Engineer: The target is a thaumatin-like protein from Lichtheimia.

Target sequence: MFIKFAMVAYAATSFIINNRVVAAEKSVIVVNQCGHDLQVGYQTNGEPYGQVISVAQGDSTDLPIEDDWAGRVWARKSCDVHDCTLAGAENPASLAEFKMNGADDIDYYDVSFVDGYNLPMRIEPDEMSNDQPSDERHCQPTFCNQTPPCPDDLAFYHAETNDLAGCQSACSRYKEDAYCCTGKYNEPKKCTSNHFARVVKQACPDVYTYPFDDKISVFGCQAESYKVTFCP

Starting minibinder: KKLKLSDAFKEELKKFFEKYNGDFEEVFPGDDNIITEEQAEKILKFFSKKVEDGDARFLYMEFHFHIRRQLKR

Computed backbone of the complex, before any changes:
Amino acid sequence: MFIKFAMVAYAATSFIINNRVVAAEKSVIVVNQCGHDLQVGYQTNGEPYGQVISVAQGDSTDLPIEDDWAGRVWARKSCDVHDCTLAGAENPASLAEFKMNGADDIDYYDVSFVDGYNLPMRIEPDEMSNDQPSDERHCQPTFCNQTPPCPDDLAFYHAETNDLAGCQSACSRYKEDAYCCTGKYNEPKKCTSNHFARVVKQACPDVYTYPFDDKISVFGCQAESYKVTFCP
Amino acid sequence: KKLKLSDAFKEELKKFFEKYNGDFEEVFPGDDNIITEEQAEKILKFFSKKVEDGDARFLYMEFHFHIRRQLKR
């Protein structure tokens, strides 16, 4: 008797929810074009750790995110050396950042090397109307297709193999307020580029290179899906 | 030049100012959704001090997108 009433209540609630206007449906598709398998991390804002999924070489998969998701995506070859539930910084990782259905119903996205980089990355909208504005950062791909040259002082190596694992940002390497844009440097006019940021910006002009790199690095679109390609 | 925001975005900015005990009425007076470049700079400065907060980071990014699009900066 109680089970039947509980099932009816769930059905009625689900039906009412399904009839309400909700945020536009959104998806993030991860594509692995690297020459190896990836451990793909994704983390919703406000959560202390990310989730990890395996994406085999040549495969793609949808991330299980909500339609109003705000978070970041990264990848690593293995979790033995790096904790794959944590994004970059001391263990550098290229980041794809998203805010779905944000201000004015615009989806915001960027490639960020603010916490270093380890892999080439591309983000592009994948199902959008043709009525979108055509400026250079609206519904356009953003990418770093080949990792920049890493300054010697910022190179990060795997301890066991001594293979180059990535490039730390100046903030992650030196932890100084002038590189991290913290303390007395927490204003755009007081915290500008650095030697890491300049090398990255020269090679990949559309990616975030330091915390206040927003004027030329943020992209926006109104699309149903976004594709994040590693090693594009 | 002036920056025009949606009702939803203005409310999100207001909630964030309240979270950090900021004076939203100082930077966004009145009931319309239009602010000057000077007011936009004050909002950017407020958020720049909070970029380690993930929500602040995205609001700062979103705000810059609107500045670039509407103010051609």
């Amino acid at each position: 008797m109680f089970i039947k009433f509980a099932m009816v209540a769930y059905a009625a609630t689900s039906f009412i929810i399904n009839n309400r206007v909700v945020a536009a449906e959104k998806s993030v598709i991860v594509v692995n074009q690297c020459g190896h398998d990836l451990q793909v991390g994704y983390q919703t804002n406000g959560e202390p750790y990310g989730q990890v999924i395996s994406v085999a070489q040549g495969d793609s998969t949808d991330l299980p995110i909500e339609d109003d998701w705000a978070g970041r995506v990264w990848a690593r070859k293995s979790c033995d050396v790096h904790d794959c539930t944590l994004a970059g910084a001391e263990n550098p990782a290229s980041l794809a950042e998203f805010k779905m259905n944000g201000a004015d119903d615009i989806d915001y996205y960027d490639v960020s090397f603010v916490d270093g980089y380890n892999l080439p990355m591309r983000i592009e909208p994948d199902e959008m109307s043709n009525d979108q504005p055509s400026d250079e950062r609206h519904c356009q791909p953003t990418f770093c297709n080949q990792t920049p040259p890493c300054p010697d002082d910022l190179a990060f190596y795997h301890a066991e193999t001594n293979d180059l694992a990535g490039c730390q940002s100046a903030c992650s390497r030196y932890k100084e307020d002038a590189y991290c844009c913290t303390g007395k440097y927490n204003e755009p006019k007081k915290c500008t580029s650095n030697h890491f940021a300049r090398v990255v910006k020269q090679a990949c002009p559309d990616v975030y290179t330091y915390p206040f790199d927003d004027k030329i690095s943020v992209f926006g679109c109104q699309a149903e899906s976004y594709k994040v390609t590693f090693c594009p | 030049k002036k920056l025009k925001l949606s009702d939803a975005f203005k409310e999100e900015l207001k909630k964030f100012f309240e979270k950090y005990n900021g004076d939203f009425e100082e930077v966004f007076p009145g009931d319309d959704n239009i602010i000057t470049e000077e007011q936009a700079e004050k909002i950017l400065k407020f958020f720049s001090k909070k970029v380690e907060d993930g929500d602040a980071r995205f609001l700062y990014m979103e705000f810059h997108f609107h500045i670039r699009r509407q103010l051609k900066r």

Analyst: All structures and binding changes here are computed predictions, not measurements.

Engineer: What is the verdict on F58W?

Analyst: Strongly beneficial in the prediction, so it becomes the current lead. Phe58, on the binder's third helix, rests against the target's Asn45 and the strand residues Glu97, Phe98 and Lys99. Tryptophan keeps the strand contacts and trades Asn45 for the target's Tyr108. Its larger ring probably covers this surface better, outweighing the loss of nearby contacts, including a hydrogen bond from binder His66 to target Asp104.

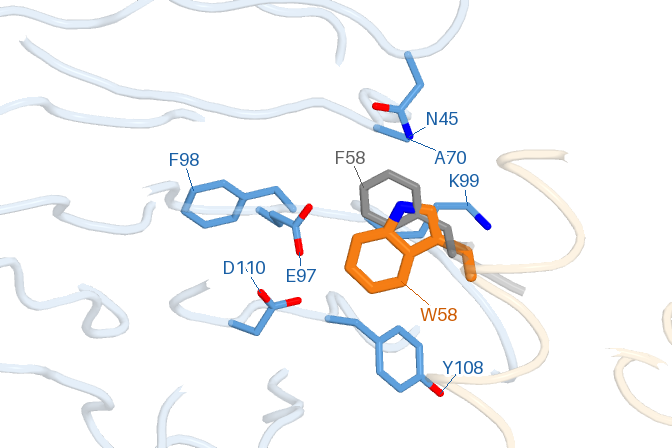
F58W near target Glu97, Phe98, Lys99 and Tyr108, with the old side chain gray, the new one orange and target residues blue. Here and below, any dashes link polar atoms that lie close in one sampled model; the text counts only contacts that most of the models share.

Engineer: If E41A and R68A were the only differences from the current lead, would binding stay the same?

Analyst: No, it is predicted to fall sharply, so neither is kept. Position 41, on the binder's second helix, has no consistent target contact with either side chain. Arg68, on the third, lies against the target's Arg137 despite their shared charge and hydrogen-bonds to the backbone of target Val218. Alanine loses both contacts. That is a plausible cause, but the paired substitutions leave it uncertain.

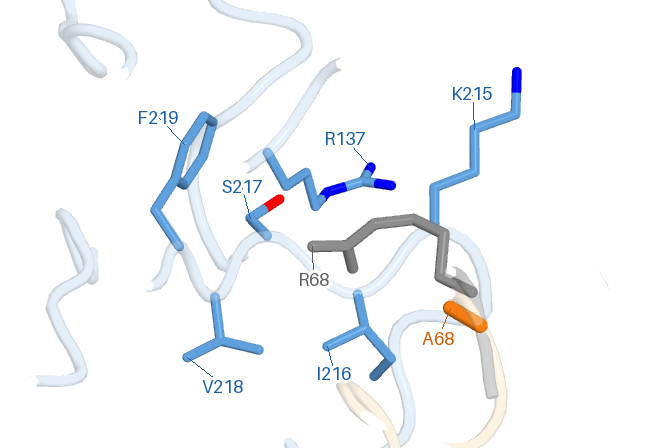
R68A near target Arg137, Lys215 and Val218.

Engineer: Is there any binding benefit from R69Q?

Analyst: Yes, a predicted benefit, and this candidate takes over as the current lead. Arg69, late in the binder's third helix, forms a salt bridge with the target's Asp135, whereas glutamine only grazes Asp135 and His138. The contacts alone don't explain the gain. Removing a positive charge near the target's Arg137 may help.

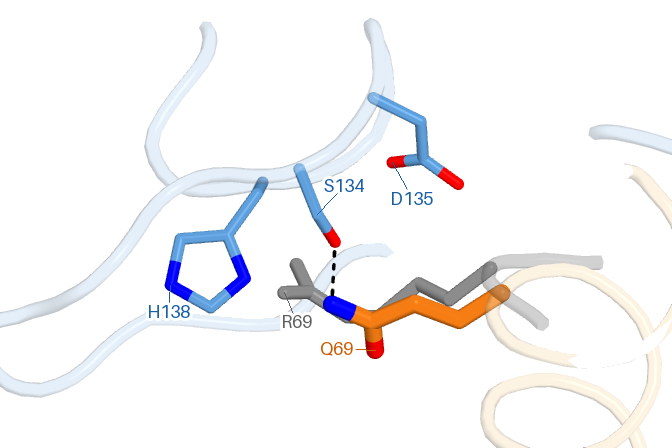
R69Q beside target Ser134, Asp135 and His138.

Engineer: How do you judge R57Q with E62P?

Analyst: Severely detrimental, as modelled, and the current lead stays. Both sit on the binder's third helix. Arg57 has no stable target contact in this comparison, but Glu62 pairs with the target's Lys99, hydrogen-bonds to its Ala103 backbone and leans on its Tyr108. The candidate has no reliable placement on the target. Proline removes the acid and tends to break helices, which makes it suspect, though R57Q may contribute.

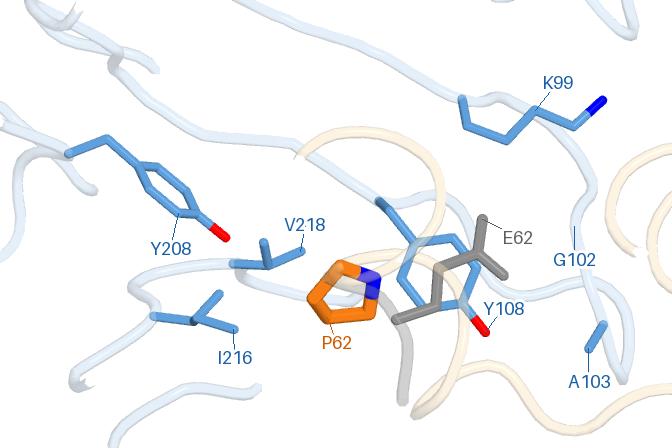
E62P near target Lys99, Ala103 and Tyr108.

Engineer: With R68Y as the only change, would binding hold steady?

Analyst: Yes, it is expected to stay about level, and the substitution is not carried forward. Here the binder's Arg68 sits near the like-charged Arg137 of the target. Tyrosine removes that repulsion, lies against the target's Glu136 and Arg137, and hydrogen-bonds to Glu136. These contacts look favorable, yet apparently offer no more than arginine does.

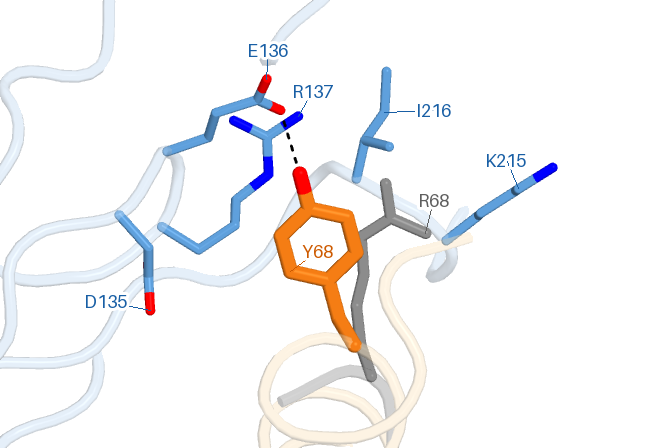
R68Y beside target Glu136 and Arg137.

Engineer: Does binding gain anything from W58F plus R68W?

Analyst: Nothing. The pair is a major predicted liability and is dropped. It takes the binder's Trp58 off the target's Glu97, Phe98, Lys99 and Tyr108, and puts a bulky ring in place of Arg68, near target Arg137. The resulting complex is too uncertain to read contacts from. Undoing the earlier gain at 58 probably hurts, but R68W could share the blame.

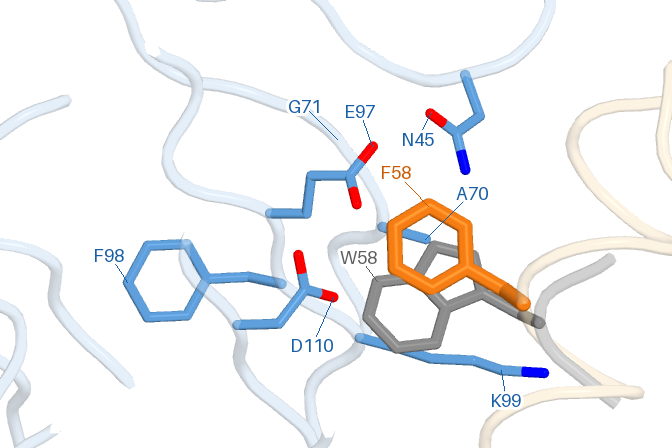
W58F against target Glu97, Phe98 and Lys99.

Engineer: Your verdict on E62Q with F65S?

Analyst: Highly detrimental in the prediction, so the current lead is unchanged. The binder's Phe65, one turn beyond Glu62, nestles among the target's Tyr108, Arg137, Val218, Phe219 and Gly220. Serine is too small and polar to fill that largely hydrophobic site, and glutamine at 62 cannot form the salt bridge to target Lys99. The candidate has no dependable binding position, and either substitution could be responsible.

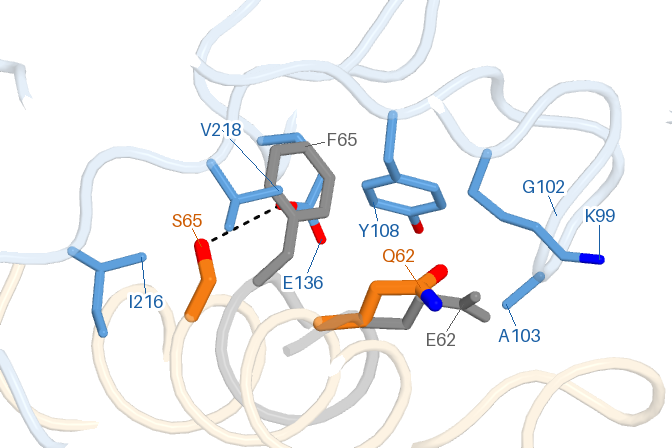
F65S and E62Q near target Lys99, Ala103, Tyr108 and Val218.

Engineer: If only G54D differed, would binding be the same?

Analyst: Yes, roughly the same by prediction, and glycine stays. Gly54, early in the binder's third helix, makes no lasting contact with the target. Aspartate reaches the target's Asn45, but touching this polar loop residue seems to add little.

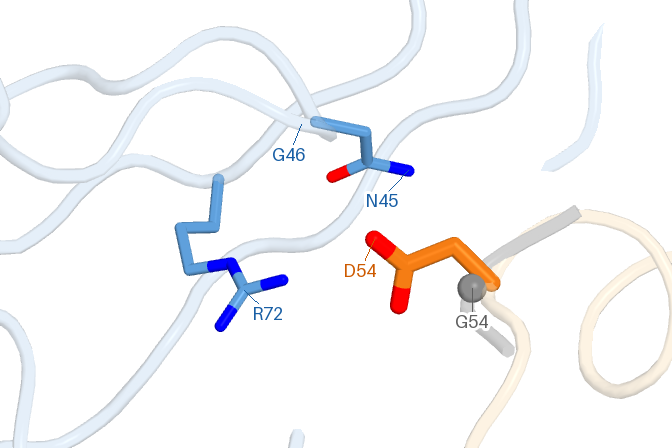
G54D near target Asn45, Gly46 and Arg72.

Engineer: Any benefit from R57K?

Analyst: None. It carries a large predicted cost and is set aside. The binder's Arg57 shows no consistent contact here, while lysine forms a salt bridge with the target's Glu97 and comes close to its positively charged Arg72. Repulsion might play a part, but the contacts don't account for so large a loss. Keeping the charge is evidently not enough.

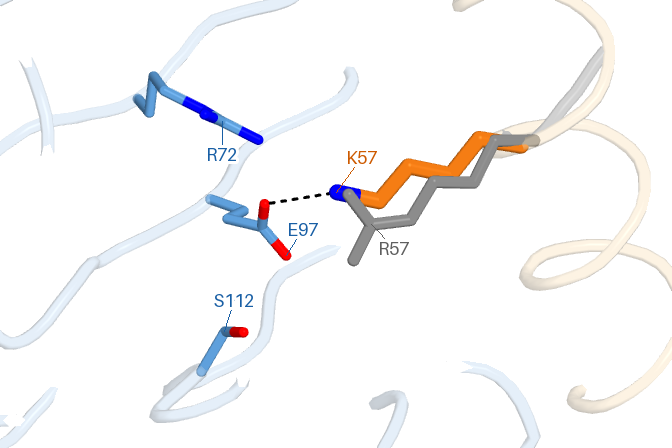
R57K near target Arg72, Glu97 and Ser112.

Engineer: What is the call on A8S with V51M?

Analyst: Beneficial, as computed, and both enter the current lead. Ala8, on the binder's first helix, has no regular target contact, while serine just brushes the target's Asp104. Val51, in the loop before the third helix, rests on the target's Phe212, as does methionine. The binder's Lys72 also gains contact with target Glu136. Methionine's flexible chain may fit the ring better and serine may suit the acid, but their contributions can't be separated.

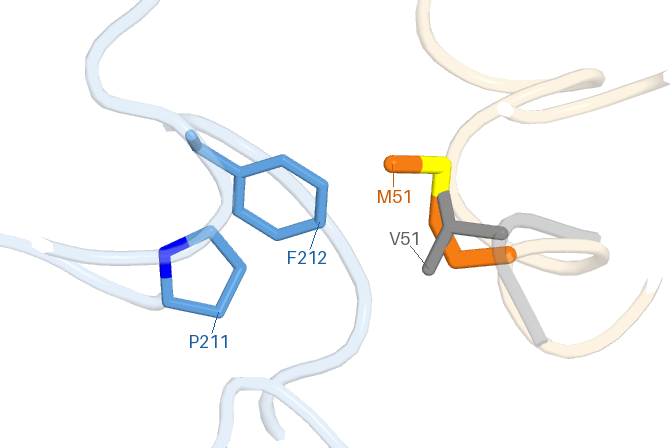
V51M beside target Pro211 and Phe212.

Engineer: Would binding be unchanged with R57D and E62V?

Analyst: No, it is predicted to drop steeply, and neither is retained. In this lead, the binder's Arg57 forms a salt bridge with target Glu97, close to target Arg72. Aspartate makes neither contact. Valine at 62 still touches the target's Tyr108 but loses Ala103, including the backbone hydrogen bond. The binder's Tyr60 also loses its hydrogen bond to target Asp214. Losing these polar anchors probably matters, though neither substitution is isolated.

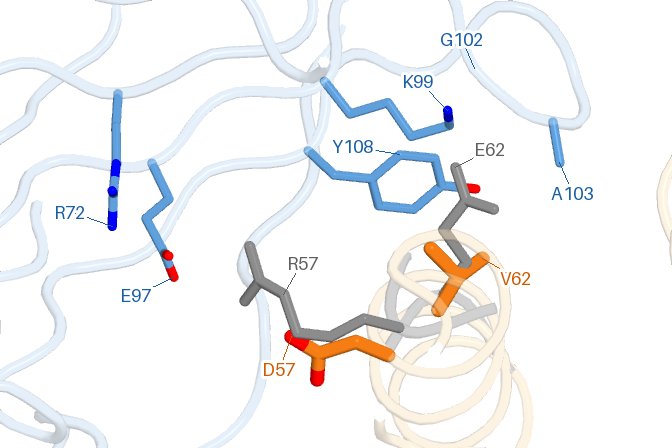
E62V and R57D near target Arg72, Glu97, Ala103 and Tyr108.

Engineer: Is there a benefit from H64A, R68Y and R73Q together?

Analyst: Yes, a predicted one, and all three join the current lead. Alanine at 64, on the binder's third helix, keeps histidine's contact with the target's Asp214. Tyrosine at 68 gives up arginine's contacts with target Arg137, Ile216 and Val218, and settles on Asp214 and Lys215. Position 73, at the binder's tail, has no steady contact either way. Elsewhere, binder Glu41 gains a salt bridge to target Lys189. R68Y alone is neutral on an earlier lead, so the smaller residue at 64 may give the ring room, but no single substitution can claim the gain.

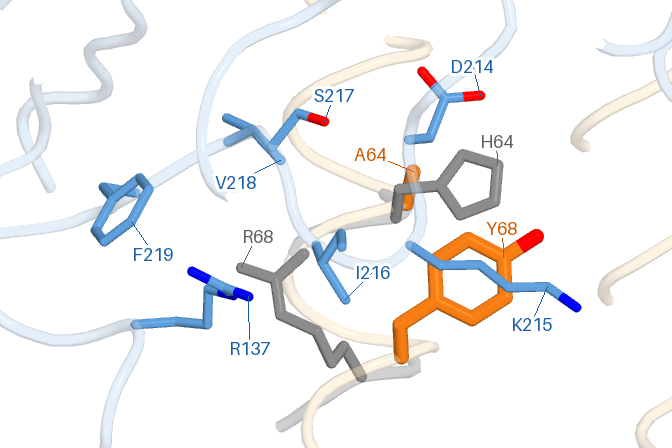
R68Y and H64A near target Arg137, Asp214 and Lys215.

Engineer: And the verdict on Q39A with M61K?

Analyst: Neutral in the prediction, so neither is adopted. Position 39, on the binder's second helix, has no stable target contact before or after. Lysine at 61, on the third, keeps methionine's contact with the target's Tyr208 and adds salt bridges to its Glu97 and Asp110. However, the binder's Arg57 loses its own bridge to Glu97, so one positive residue may simply be displacing another.

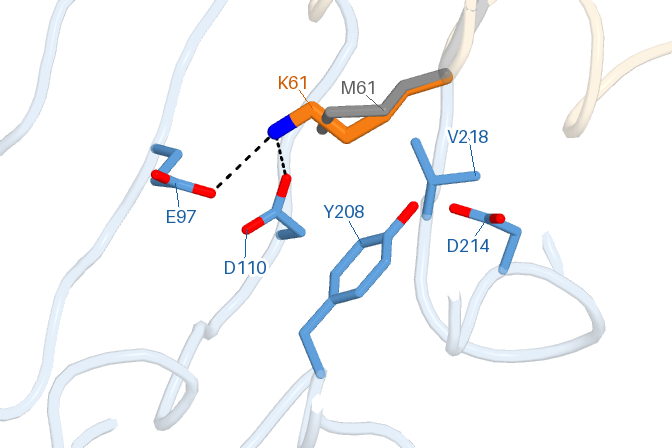
M61K near target Glu97, Asp110 and Tyr208.

Engineer: If G54D were added to this lead, would binding stay the same?

Analyst: Yes, it is again predicted to change little, and it is left out. Aspartate touches the target's Asn45, which glycine doesn't reach. Meanwhile the binder's Tyr68 shifts from target Asp214 to Ile216, Tyr60 loses its hydrogen bond to Asp214, and His66 no longer rests on target Tyr108. The rearrangement brings no clear advantage.

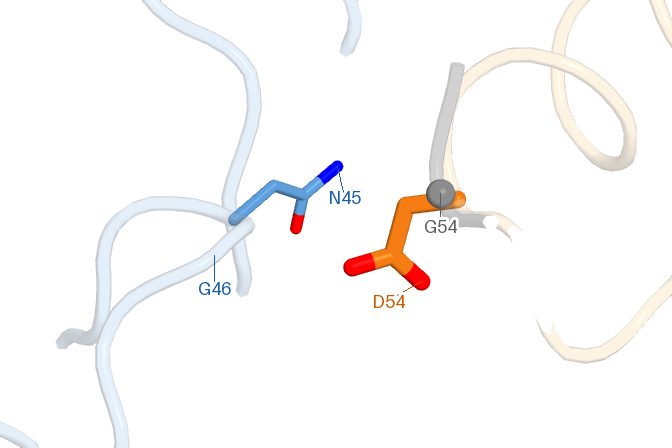
G54D beside target Asn45 and Gly46.

Engineer: Any binding benefit from S48A?

Analyst: No, it is a predicted liability, and serine stays. Ser48, on the binder's second helix, hydrogen-bonds to the backbone of target Asn186 and touches the target's Pro188 and Phe212. Alanine keeps only Phe212, and the neighboring binder Lys49 loses its packing against target Glu187. The hydroxyl probably holds this helix against the target's loop.

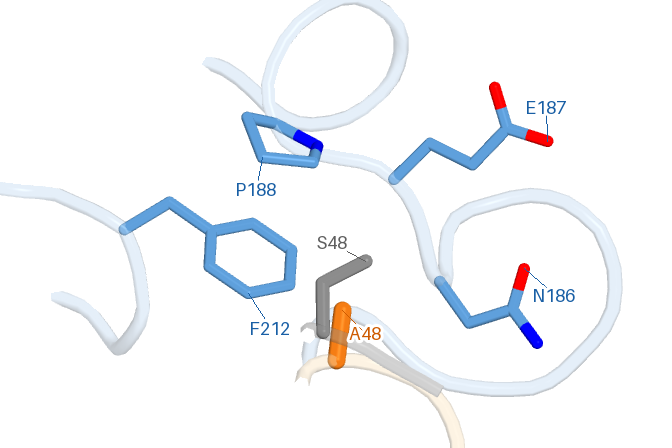
S48A near target Asn186, Glu187, Pro188 and Phe212.

Engineer: Which design comes out best overall?

Analyst: The one carrying A8S, V51M, F58W, H64A, R68Y, R69Q and R73Q. Its interface is modelled with confidence, and it is predicted to bind far better than the starting design.

Final sequence: KKLKLSDSFKEELKKFFEKYNGDFEEVFPGDDNIITEEQAEKILKFFSKKMEDGDARWLYMEFAFHIYQQLKQ

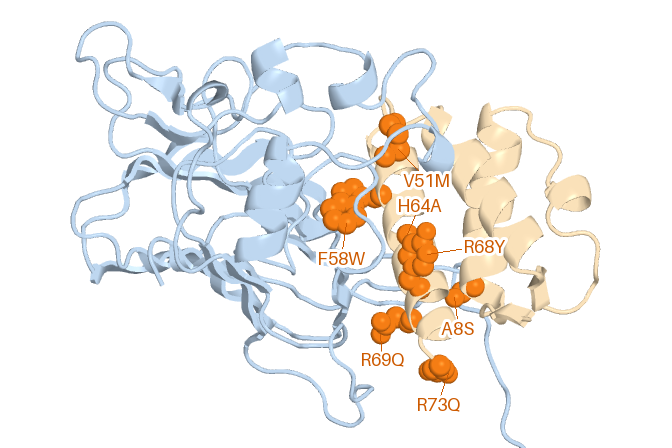
The final complex, with the target pale blue, the binder pale orange and side chains that differ from the start as orange spheres.

Engineer: What does this target want from a binder?

Analyst: The predictions favor a third helix carrying large aromatics: tryptophan at 58 over the target's Glu97 to Lys99 and Tyr108, and phenylalanine at 65 by its Tyr108, Val218 and Phe219. They also favor arginine at 57 near target Glu97, glutamate at 62 for the target's Ala103 backbone, and neutral glutamine at 69. The evidence for 62 and 65 comes only from combined substitutions.

Beside that helix, they favor a hydroxyl at 48 for the target's Asn186 backbone and a hydrophobic residue at 51 on its Phe212. Serine at 8, alanine at 64 and tyrosine at 68 suit the best design, though none is shown to help alone.

The changes to avoid are lysine at 57, alanine at 48 and, less certainly, shrinking 58, 65 or 68 or replacing Glu62. Extra contacts, even salt bridges, don't reliably improve predicted binding to this target.